# Comparing antibody variants against an AraC-type domain protein

The target was an AraC-type arabinose-binding/dimerisation domain-containing protein from Actinomycetes.

Target sequence: MKKTIPLDEGTDLVAKKMVGTGGTPFPRHSASHESVLVMVDGSCTITFPHVVRELQTGDTFIVPAHEVHQVVGTPDFAAVHVMPKNIRFAFTA

Starting antibody Fv, numbered sequentially along each chain: VH: EVQLVESGGGLVQPGRSLRLSCTASGFTFSKYLMDWVRQAPGKGLEWVAEIMHEDFDYHTEYAESVKGRFTISRDDSKSIVYLQMNSLRTEDTALYYCTRENVVYSDGSFYQYMDVWGKGTTVTVSS VL: DIQMTQSPSSVSASVGDRVTITCRASQSISSFLNWYQQKPGKAPKLLIYKASSLHSGVPSRFSGSGSGTDFTLTISSLQPEDFASYFCQQSFSAPLTFGGGTKVEME

Computed backbone of the complex, before any changes:
């Protein structure tokens, strides 16, 4: 199961909560801007074209702009994702 | 054959509302990002709005000139994208195109482009 | 917002001429740049994506180049069907923005 929950929104930034269970992958995508991922529970991996990053509760990670990636819980996680309000995502089915 | 067909344009007074529709056929609509682009008479192209598919919770983006007045939405079961235009102004007068964005993966990035365009529907906002 | 400055605004040319159109972004957009052709009374049609990749069915006389802020569309030998307006468009970030267009017309 995967879910994205709105948390808060300001003039320039939006915050959302990501929740993944059972190793269900979030969509593979890239974004027009950097964003901040803060791990609040569990663990996940972020897979980039040439590297895999492992994140644990308490980790903070800057997701780079325009790099394709995929987030997967190992097996479960929750994170706060902070991004610019006008961030644009790119993806394929 | 891939097609986009816009409808719902017309002549309206300033301050009124219109809803545009774009009916898609010939492709798996629910897997594509969709946009509205407009063109004022004798002018260039202006991007208006964008809507993503279900995996991104139908996330939307808007041009600053239409934020708060226009709402893009989609119905994947009917293969239709909508543009609800409220509080219309004379500067909203344009031919409104529905577009499909396609994507290609290259060197760690996704590159997006509008590969299918409808013929447009005309909106005229005049006293 | 990323502004796209396109030049020239118009060019008069004859069949067989080489036509060059430029597009400049107000900040680096890497290769996130597309080109569209629009004939009078018709919808735009994609020519080039990712700065230099020809879309399916586009004649090889069209080529695109550039990266970063400066981009060029070239028509190597103008044909009668190429008299049209041409628009660049950045896909780097929202809001998506188009250049002002270049009208290629018969001399």
């Amino acid at each position: 199961m995967k879910k994205t929950i709105p948390l808060d929104e300001g003039t320039d930034l939006v915050a959302k909560k990501m929740v993944g269970t059972g190793g269900t992958p979030f969509p593979r995508h890239s974004a027009s801007h950097e964003s901040v991922l803060v791990m609040v529970d569990g663990s996940c991996t972020i897979t980039f074209p040439h590297v895999v990053r492992e994140l644990q509760t308490g980790d903070t990670f800057i997701v780079p702009a325009h790099e394709v990636h995929q987030v997967v819980g190992t097996p479960d996680f929750a994170a706060v994702h902070v991004m610019p309000k006008n961030i644009r995502f790119a993806f394929t089915a | 054959e891939v097609q986009l067909v816009e409808s719902g344009g017309g002549l309206v007074q300033p301050g009124r509302s219109l809803r545009l529709s774009c009916t898609a056929s010939g492709f798996t609509f629910s897997k594509y990002l969709m946009d509205w682009v407009r063109q004022a008479p004798g002018k260039g192209l202006e991007w208006v709005a964008e809507i993503m598919h279900e995996d991104f919770d139908y996330h939307t983006e808007y041009a600053e000139s239409v934020k708060g007045r226009f709402t893009i939405s989609r119905d994947d079961s009917k293969s239709i994208v909508y543009l609800q235009m409220n509080s219309l102004r004379t500067e909203d007068t344009a031919l409104y195109y529905c577009t499909r964005e396609n994507v290609v993966y290259s060197d760690g990035s996704f590159y997006q482009y509008m590969d299918v365009w409808g013929k447009g529907t005309t909106v005229t906002v005049s006293s | 917002d990323i502004q796209m400055t396109q030049s020239p605004s118009s060019v008069s040319a004859s069949v067989g001429d080489r036509v060059t159109i430029t597009c400049r972004a107000s900040q680096s957009i890497s290769s996130f740049l597309n080109w569209y052709q629009q004939k009078p009374g018709k919808a735009p049609k994609l020519l080039i994506y990712k700065a230099s990749s020809l879309h399916s069915g586009v004649p090889s006389r069209f080529s695109g180049s550039g990266s970063g802020t400066d981009f060029t569309l070239t028509i190597s030998s103008l044909q009668p069907e190429d008299f049209a307006s041409y628009f660049c468009q950045q896909s780097f970030s929202a809001p998506l923005t188009f250049g002002g267009g270049t009208k290629v017309e018969m001399e």

All structures and binding changes described here were computed predictions, not laboratory measurements.

## Heavy lysine 31 to tyrosine and phenylalanine 110 to valine

The first design changed heavy lysine 31 to tyrosine in CDR-H1 and heavy phenylalanine 110 to valine in CDR-H3. It scored below the starting antibody, which remained the baseline. One mutation removed a positive charge and the other an aromatic ring, but neither antibody could be placed reliably on the target, so contacts offered no explanation.

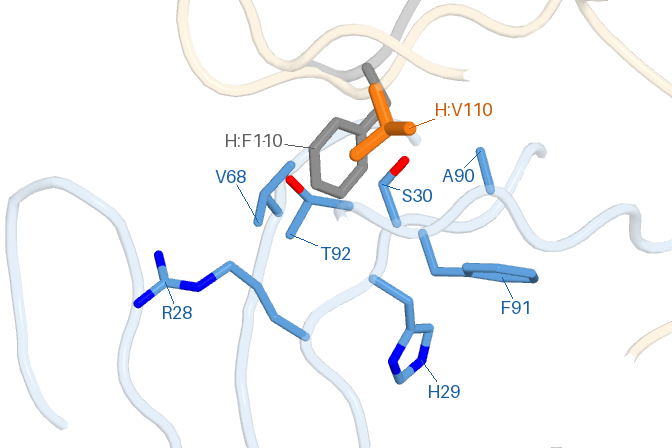
Heavy phenylalanine 110 to valine, with the old side chain in gray, the new one in orange and target residues, including His29, Val68 and Phe91, in blue. Here and below, any dashes link polar atoms that lie close in one sampled model; some don't hold up in repeat predictions, and the text doesn't count them.

## Heavy glutamine 112 to tryptophan and light serine 91 to aspartate

Combining heavy glutamine 112 to tryptophan in CDR-H3 with light serine 91 to aspartate in CDR-L3 was computed to be unfavorable. The pair added bulk to one loop and negative charge to the other. The binding geometry stayed uncertain, and neither mutation was kept.

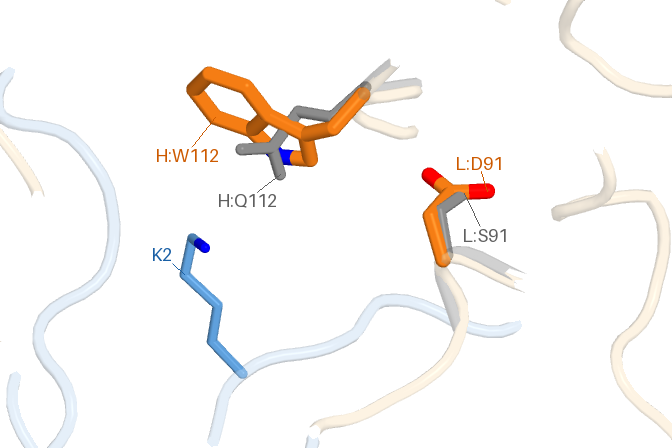
Heavy glutamine 112 to tryptophan and light serine 91 to aspartate, with target Lys2 and the old antibody overlaid on the new pose.

## Light phenylalanine 32 to serine

Mutating light phenylalanine 32 to serine in CDR-L1 was predicted to diminish binding, so phenylalanine stayed. Serine offers far less packing surface than an aromatic ring, which may have mattered, although there was no dependable complex in which to check this.

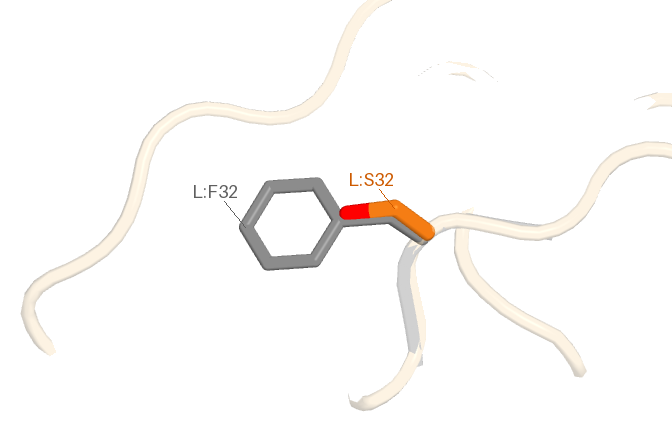
Light phenylalanine 32 to serine, with the old antibody superimposed on the new pose.

## Heavy glutamine 112 to tryptophan

On its own, heavy glutamine 112 to tryptophan gave a poorer predicted binder than the baseline. Replacing the flexible amide with a large ring was therefore unfavorable even without the light-chain aspartate. How the antibody sat on the target remained unresolved.

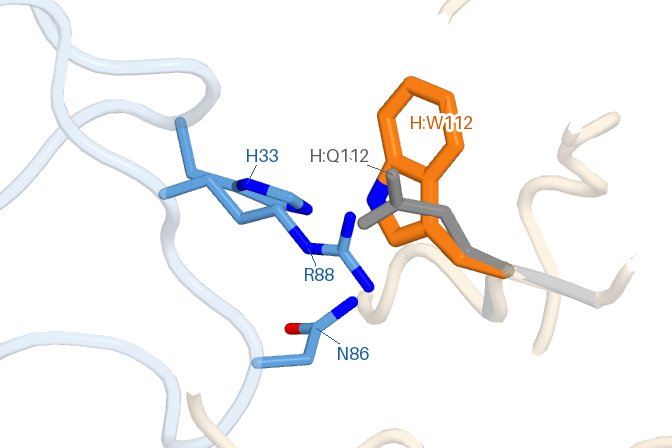
Heavy glutamine 112 to tryptophan, with target His33, Asn86 and Arg88 and the old antibody overlaid on the new pose.

## Heavy phenylalanine 56 to leucine and phenylalanine 110 to histidine

A design carrying heavy phenylalanine 56 to leucine in CDR-H2 and heavy phenylalanine 110 to histidine was predicted to bind worse and was set aside. Both mutations reduced hydrophobic surface, but their effects could not be separated, and the modelled complex was too uncertain to interpret.

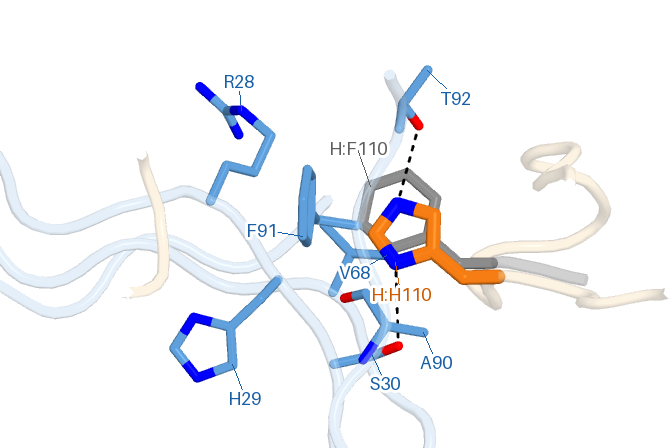
Heavy phenylalanine 110 to histidine, shown with target His29, Val68, Ala90 and Phe91.

## Heavy glutamate 101 to aspartate

Changing heavy glutamate 101 to aspartate in CDR-H3 was computed to be unfavorable, and glutamate was retained. Aspartate carries the same charge on a side chain one methylene shorter. The result thus suggested that reach or geometry mattered here, though no trustworthy contacts were available for either design.

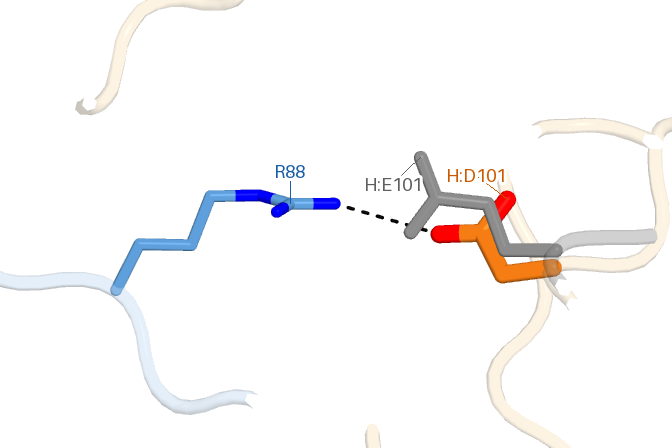
Heavy glutamate 101 to aspartate, shown with target Arg88.

## Heavy phenylalanine 110 to asparagine and light serine 91 to aspartate

Heavy phenylalanine 110 to asparagine, paired with light serine 91 to aspartate, scored below the baseline. Both CDR3 loops became more polar, and no clear binding mode emerged. As in the earlier designs that replaced heavy Phe110, a second mutation prevented assigning the loss to that position.

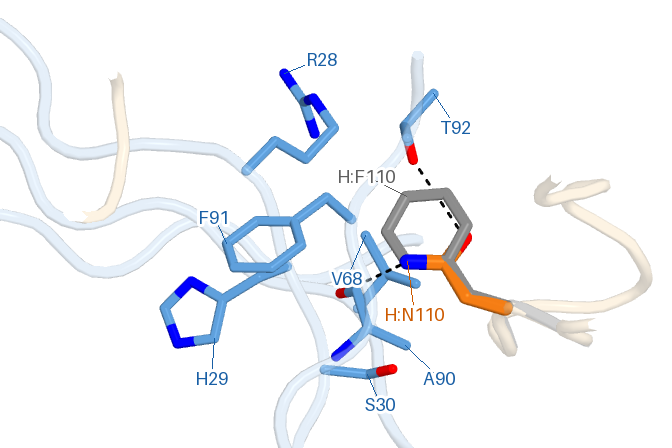
Heavy phenylalanine 110 to asparagine, shown with target His29, Val68, Phe91 and Thr92.

## Heavy glutamine 112 to isoleucine

The mutation of heavy glutamine 112 to isoleucine was predicted to diminish binding and was dropped. Isoleucine is much smaller than tryptophan, so excess bulk seemed an incomplete explanation for this position. Loss of the amide fitted both results, but without a settled pose this was only an inference.

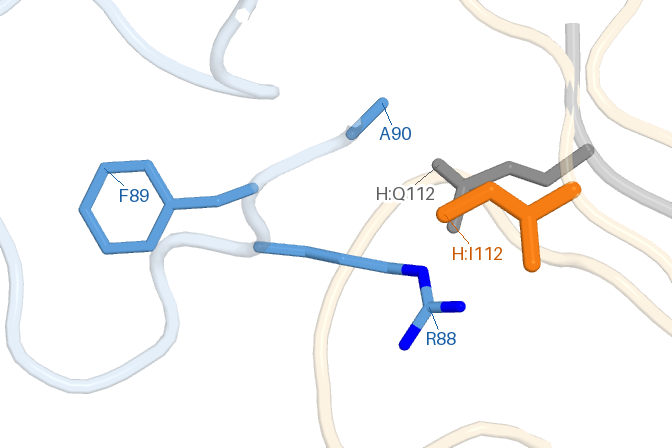
Heavy glutamine 112 to isoleucine, shown with target Arg88, Phe89 and Ala90.

## Heavy lysine 31 to aspartate and glutamine 112 to tyrosine

Together, heavy lysine 31 to aspartate and heavy glutamine 112 to tyrosine made a poorer predicted binder, leaving the baseline unchanged. This agreed with the other replacements of heavy Gln112, although the charge reversal in CDR-H1 could also have contributed. The antibody's placement was again too doubtful to yield contacts.

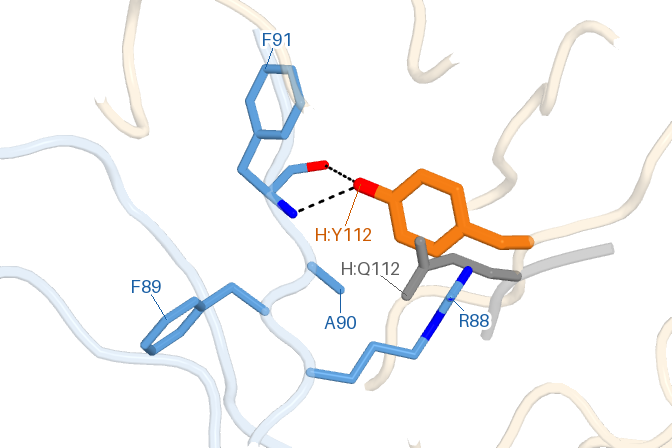
Heavy glutamine 112 to tyrosine, shown with target Arg88, Phe89, Ala90 and Phe91.

## Heavy phenylalanine 56 to threonine

With heavy phenylalanine 56 to threonine as its only mutation, the antibody was predicted to bind worse, and the change was discarded. A small, polar, branched side chain may have been a poor substitute for a large hydrophobic one. No reliable interface was available to confirm that reading.

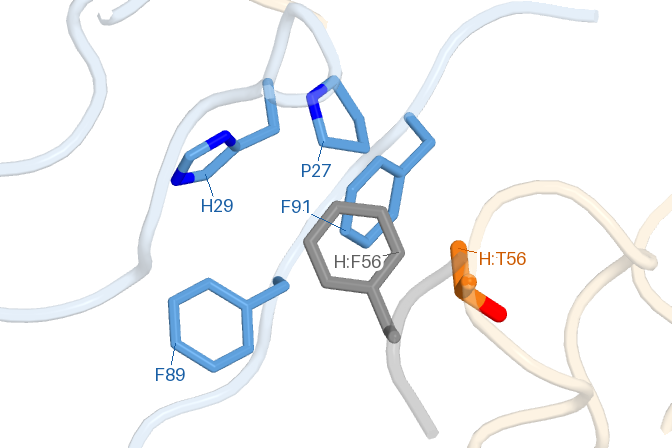
Heavy phenylalanine 56 to threonine, shown with target Pro27, His29, Phe89 and Phe91.

## Light phenylalanine 92 to valine

Light phenylalanine 92 to valine, in CDR-L3, scored below the baseline, which was still the starting antibody. Valine preserved hydrophobic character, so the ring's size or flat shape may have been what counted. The docking remained ambiguous before and after the mutation.

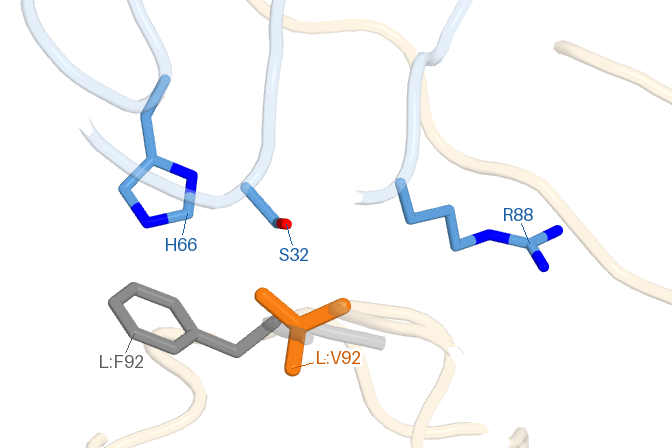
Light phenylalanine 92 to valine, shown with target Ser32, His66 and Arg88.

## Heavy tyrosine 105 to glutamate

Mutating heavy tyrosine 105 to glutamate in CDR-H3 was predicted to boost binding greatly, and this design became the baseline. With tyrosine, the antibody had lacked a well-defined position on the target. It now had one, in which heavy Glu105 formed a salt bridge with target Arg28.

A carboxylate complements both the positive charge and the hydrogen-bond donors of arginine, as a neutral tyrosine cannot. Because the mutation was made alone, the gain belonged to it, and the charge pair plausibly helped anchor the loop.

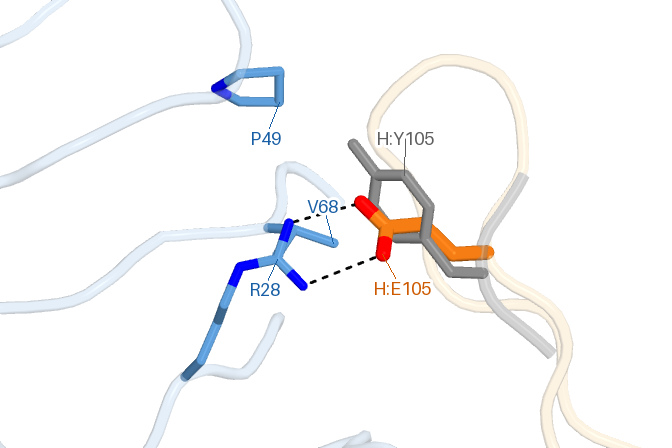
Heavy tyrosine 105 to glutamate, shown with target Arg28, Pro49 and Val68.

## Heavy valine 103 to tyrosine and serine 109 to asparagine

Adding heavy valine 103 to tyrosine and heavy serine 109 to asparagine, both in CDR-H3, produced a far poorer predicted binder. In the baseline, heavy Val103 rested against target Phe91 and Thr92, while heavy Ser109 hydrogen-bonded to the backbone of target His66.

After the mutations, the antibody could no longer be placed with confidence. Both new side chains were larger and may have crowded a close-fitting loop, although either alone could have been responsible. Neither was carried forward.

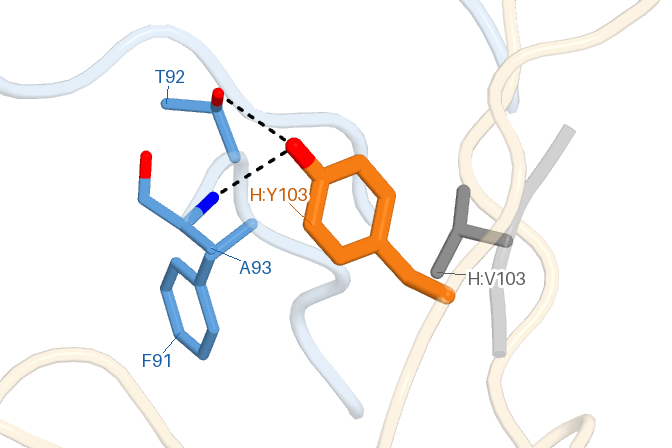
Heavy valine 103 to tyrosine, shown with target Phe91, Thr92 and Ala93.

## Light serine 93 to glutamine

Light serine 93 to glutamine, in CDR-L3, was computed to be favorable and joined heavy Glu105 in the baseline. The serine had only grazed target Ser32, His33 and Arg88. Glutamine lay against target His33 and formed a hydrogen bond with it. Its extra length probably carried a polar group across a gap that serine could not span.

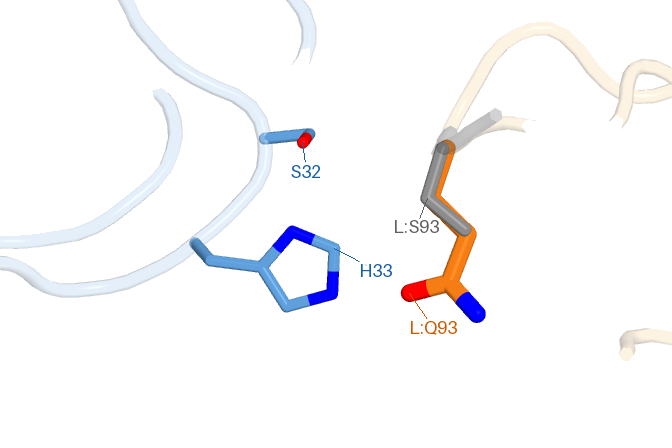
Light serine 93 to glutamine, shown with target Ser32 and His33.

## Heavy methionine 52 to glutamine and light phenylalanine 92 to tyrosine

The design combining heavy methionine 52 to glutamine in CDR-H2 with light phenylalanine 92 to tyrosine scored above the baseline and replaced it. Heavy Met52 had packed against target Arg88, Phe89 and Phe91. Glutamine kept only the packing with Phe89 but added a hydrogen bond to that residue's backbone.

Light Tyr92 behaved as phenylalanine had, leaning on target His66 and hydrogen-bonding to it through the antibody's backbone. The new heavy-chain hydrogen bond was a possible source of the gain, but neither mutation was tested alone.

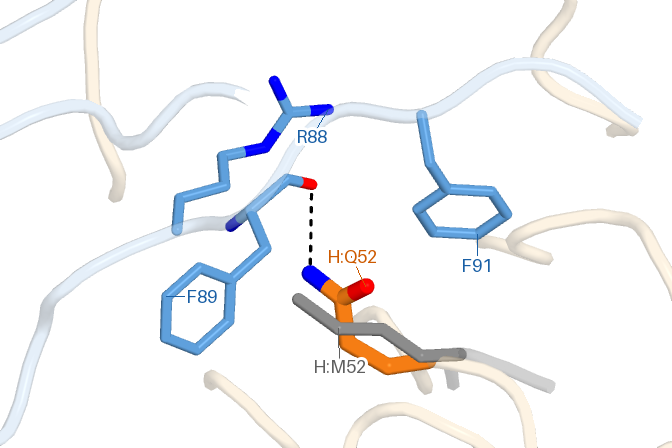
Heavy methionine 52 to glutamine, shown with target Arg88, Phe89 and Phe91.

## Heavy lysine 31 to aspartate and phenylalanine 56 to methionine

With heavy lysine 31 to aspartate and heavy phenylalanine 56 to methionine, the antibody was predicted to bind better, and both mutations entered the baseline. Each position kept its partners: heavy Asp31 touched target Ala93, and heavy Met56 nestled against target Pro27, His29, Phe89 and Phe91.

Contacts shifted elsewhere. Heavy Asp55 lost its salt bridge with target Lys2 and its contact with Pro27, meeting target Phe91 instead. Heavy His59 gained packing against target Phe89 as heavy Gln52 lost it, and light Ala94 came into contact with target Arg88. Flexible methionine may have let the interface settle differently while still covering the hydrophobic patch, but its effect could not be separated from the charge reversal.

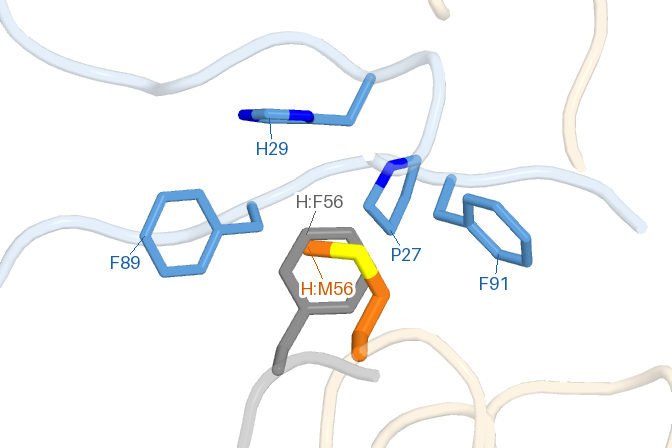
Heavy phenylalanine 56 to methionine, shown with target Pro27, His29, Phe89 and Phe91.

## Heavy glutamate 50 to lysine

Changing heavy glutamate 50 to lysine in CDR-H2 was predicted to diminish binding, so the baseline stood. The glutamate had packed against target Arg88 and formed a salt bridge with it. Lysine made no consistent contact with the target, and the antibody adopted a different pose. Turning an attraction to arginine into a repulsion was the likely cause.

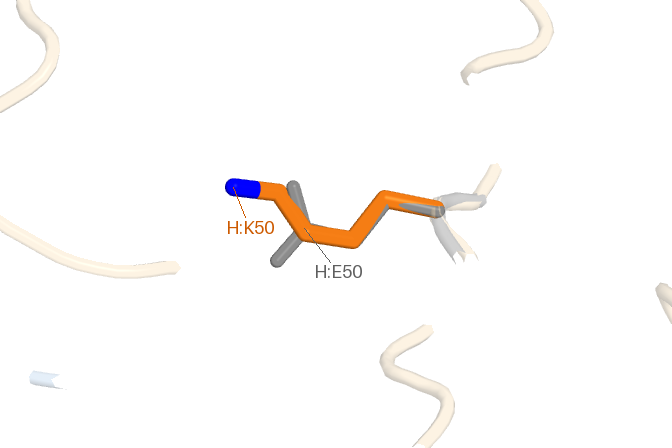
Heavy glutamate 50 to lysine, with the old antibody superimposed on the new pose.

## The resulting design

The best design in the series scored far above the start and had a confidently predicted interface. It carried heavy Asp31, Gln52, Met56 and Glu105, together with light Tyr92 and Gln93.

Final sequence: VH: EVQLVESGGGLVQPGRSLRLSCTASGFTFSDYLMDWVRQAPGKGLEWVAEIQHEDMDYHTEYAESVKGRFTISRDDSKSIVYLQMNSLRTEDTALYYCTRENVVESDGSFYQYMDVWGKGTTVTVSS VL: DIQMTQSPSSVSASVGDRVTITCRASQSISSFLNWYQQKPGKAPKLLIYKASSLHSGVPSRFSGSGSGTDFTLTISSLQPEDFASYFCQQSYQAPLTFGGGTKVEME

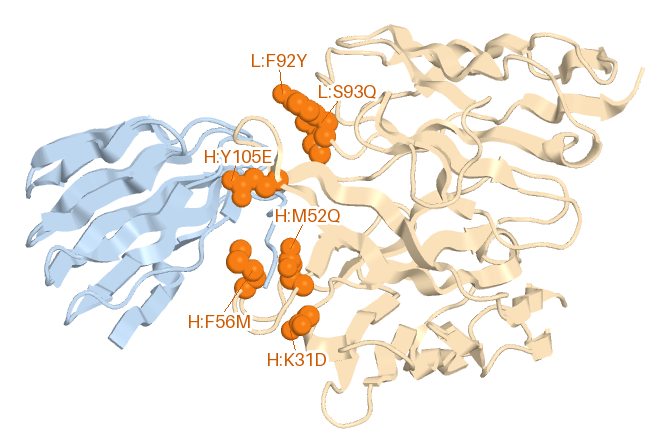
The whole final complex, with the target in pale blue, the antibody in pale orange and the side chains that differ from the start as orange spheres.

## What this target wants from a binder

The predictions favored acidic partners for the target's arginines: heavy Glu105 for Arg28, and heavy Glu50 and Glu101 for Arg88. Heavy Gln112 and the backbone of light Ser91 also hydrogen-bonded to target Arg88, with light Ala94 and Leu96 packed alongside. In hindsight, this network may explain why shortening heavy Glu101 or replacing heavy Gln112 was unfavorable.

They also favored sizeable hydrophobic side chains around target His29 and Phe91. Heavy Met56 covered these along with target Pro27 and Phe89, while heavy Phe110 covered them along with target Val68, Ala90 and Thr92. Target His66 was met by aromatic rings at light positions 32 and 92. Polar side chains of suitable length completed the interface, with light Gln93 reaching target His33, and heavy Gln52 and Ser109 bonding to the target backbone at Phe89 and His66, respectively.

The predictions argued against a positive charge at heavy position 50, a shorter acid at heavy 101, hydrophobic replacements at heavy 112, and small side chains at heavy 56 or light 32 and 92. Replacing heavy Phe110, enlarging heavy Val103 and Ser109, or putting aspartate at light 91 also looked unfavorable, though that evidence came only from paired mutations.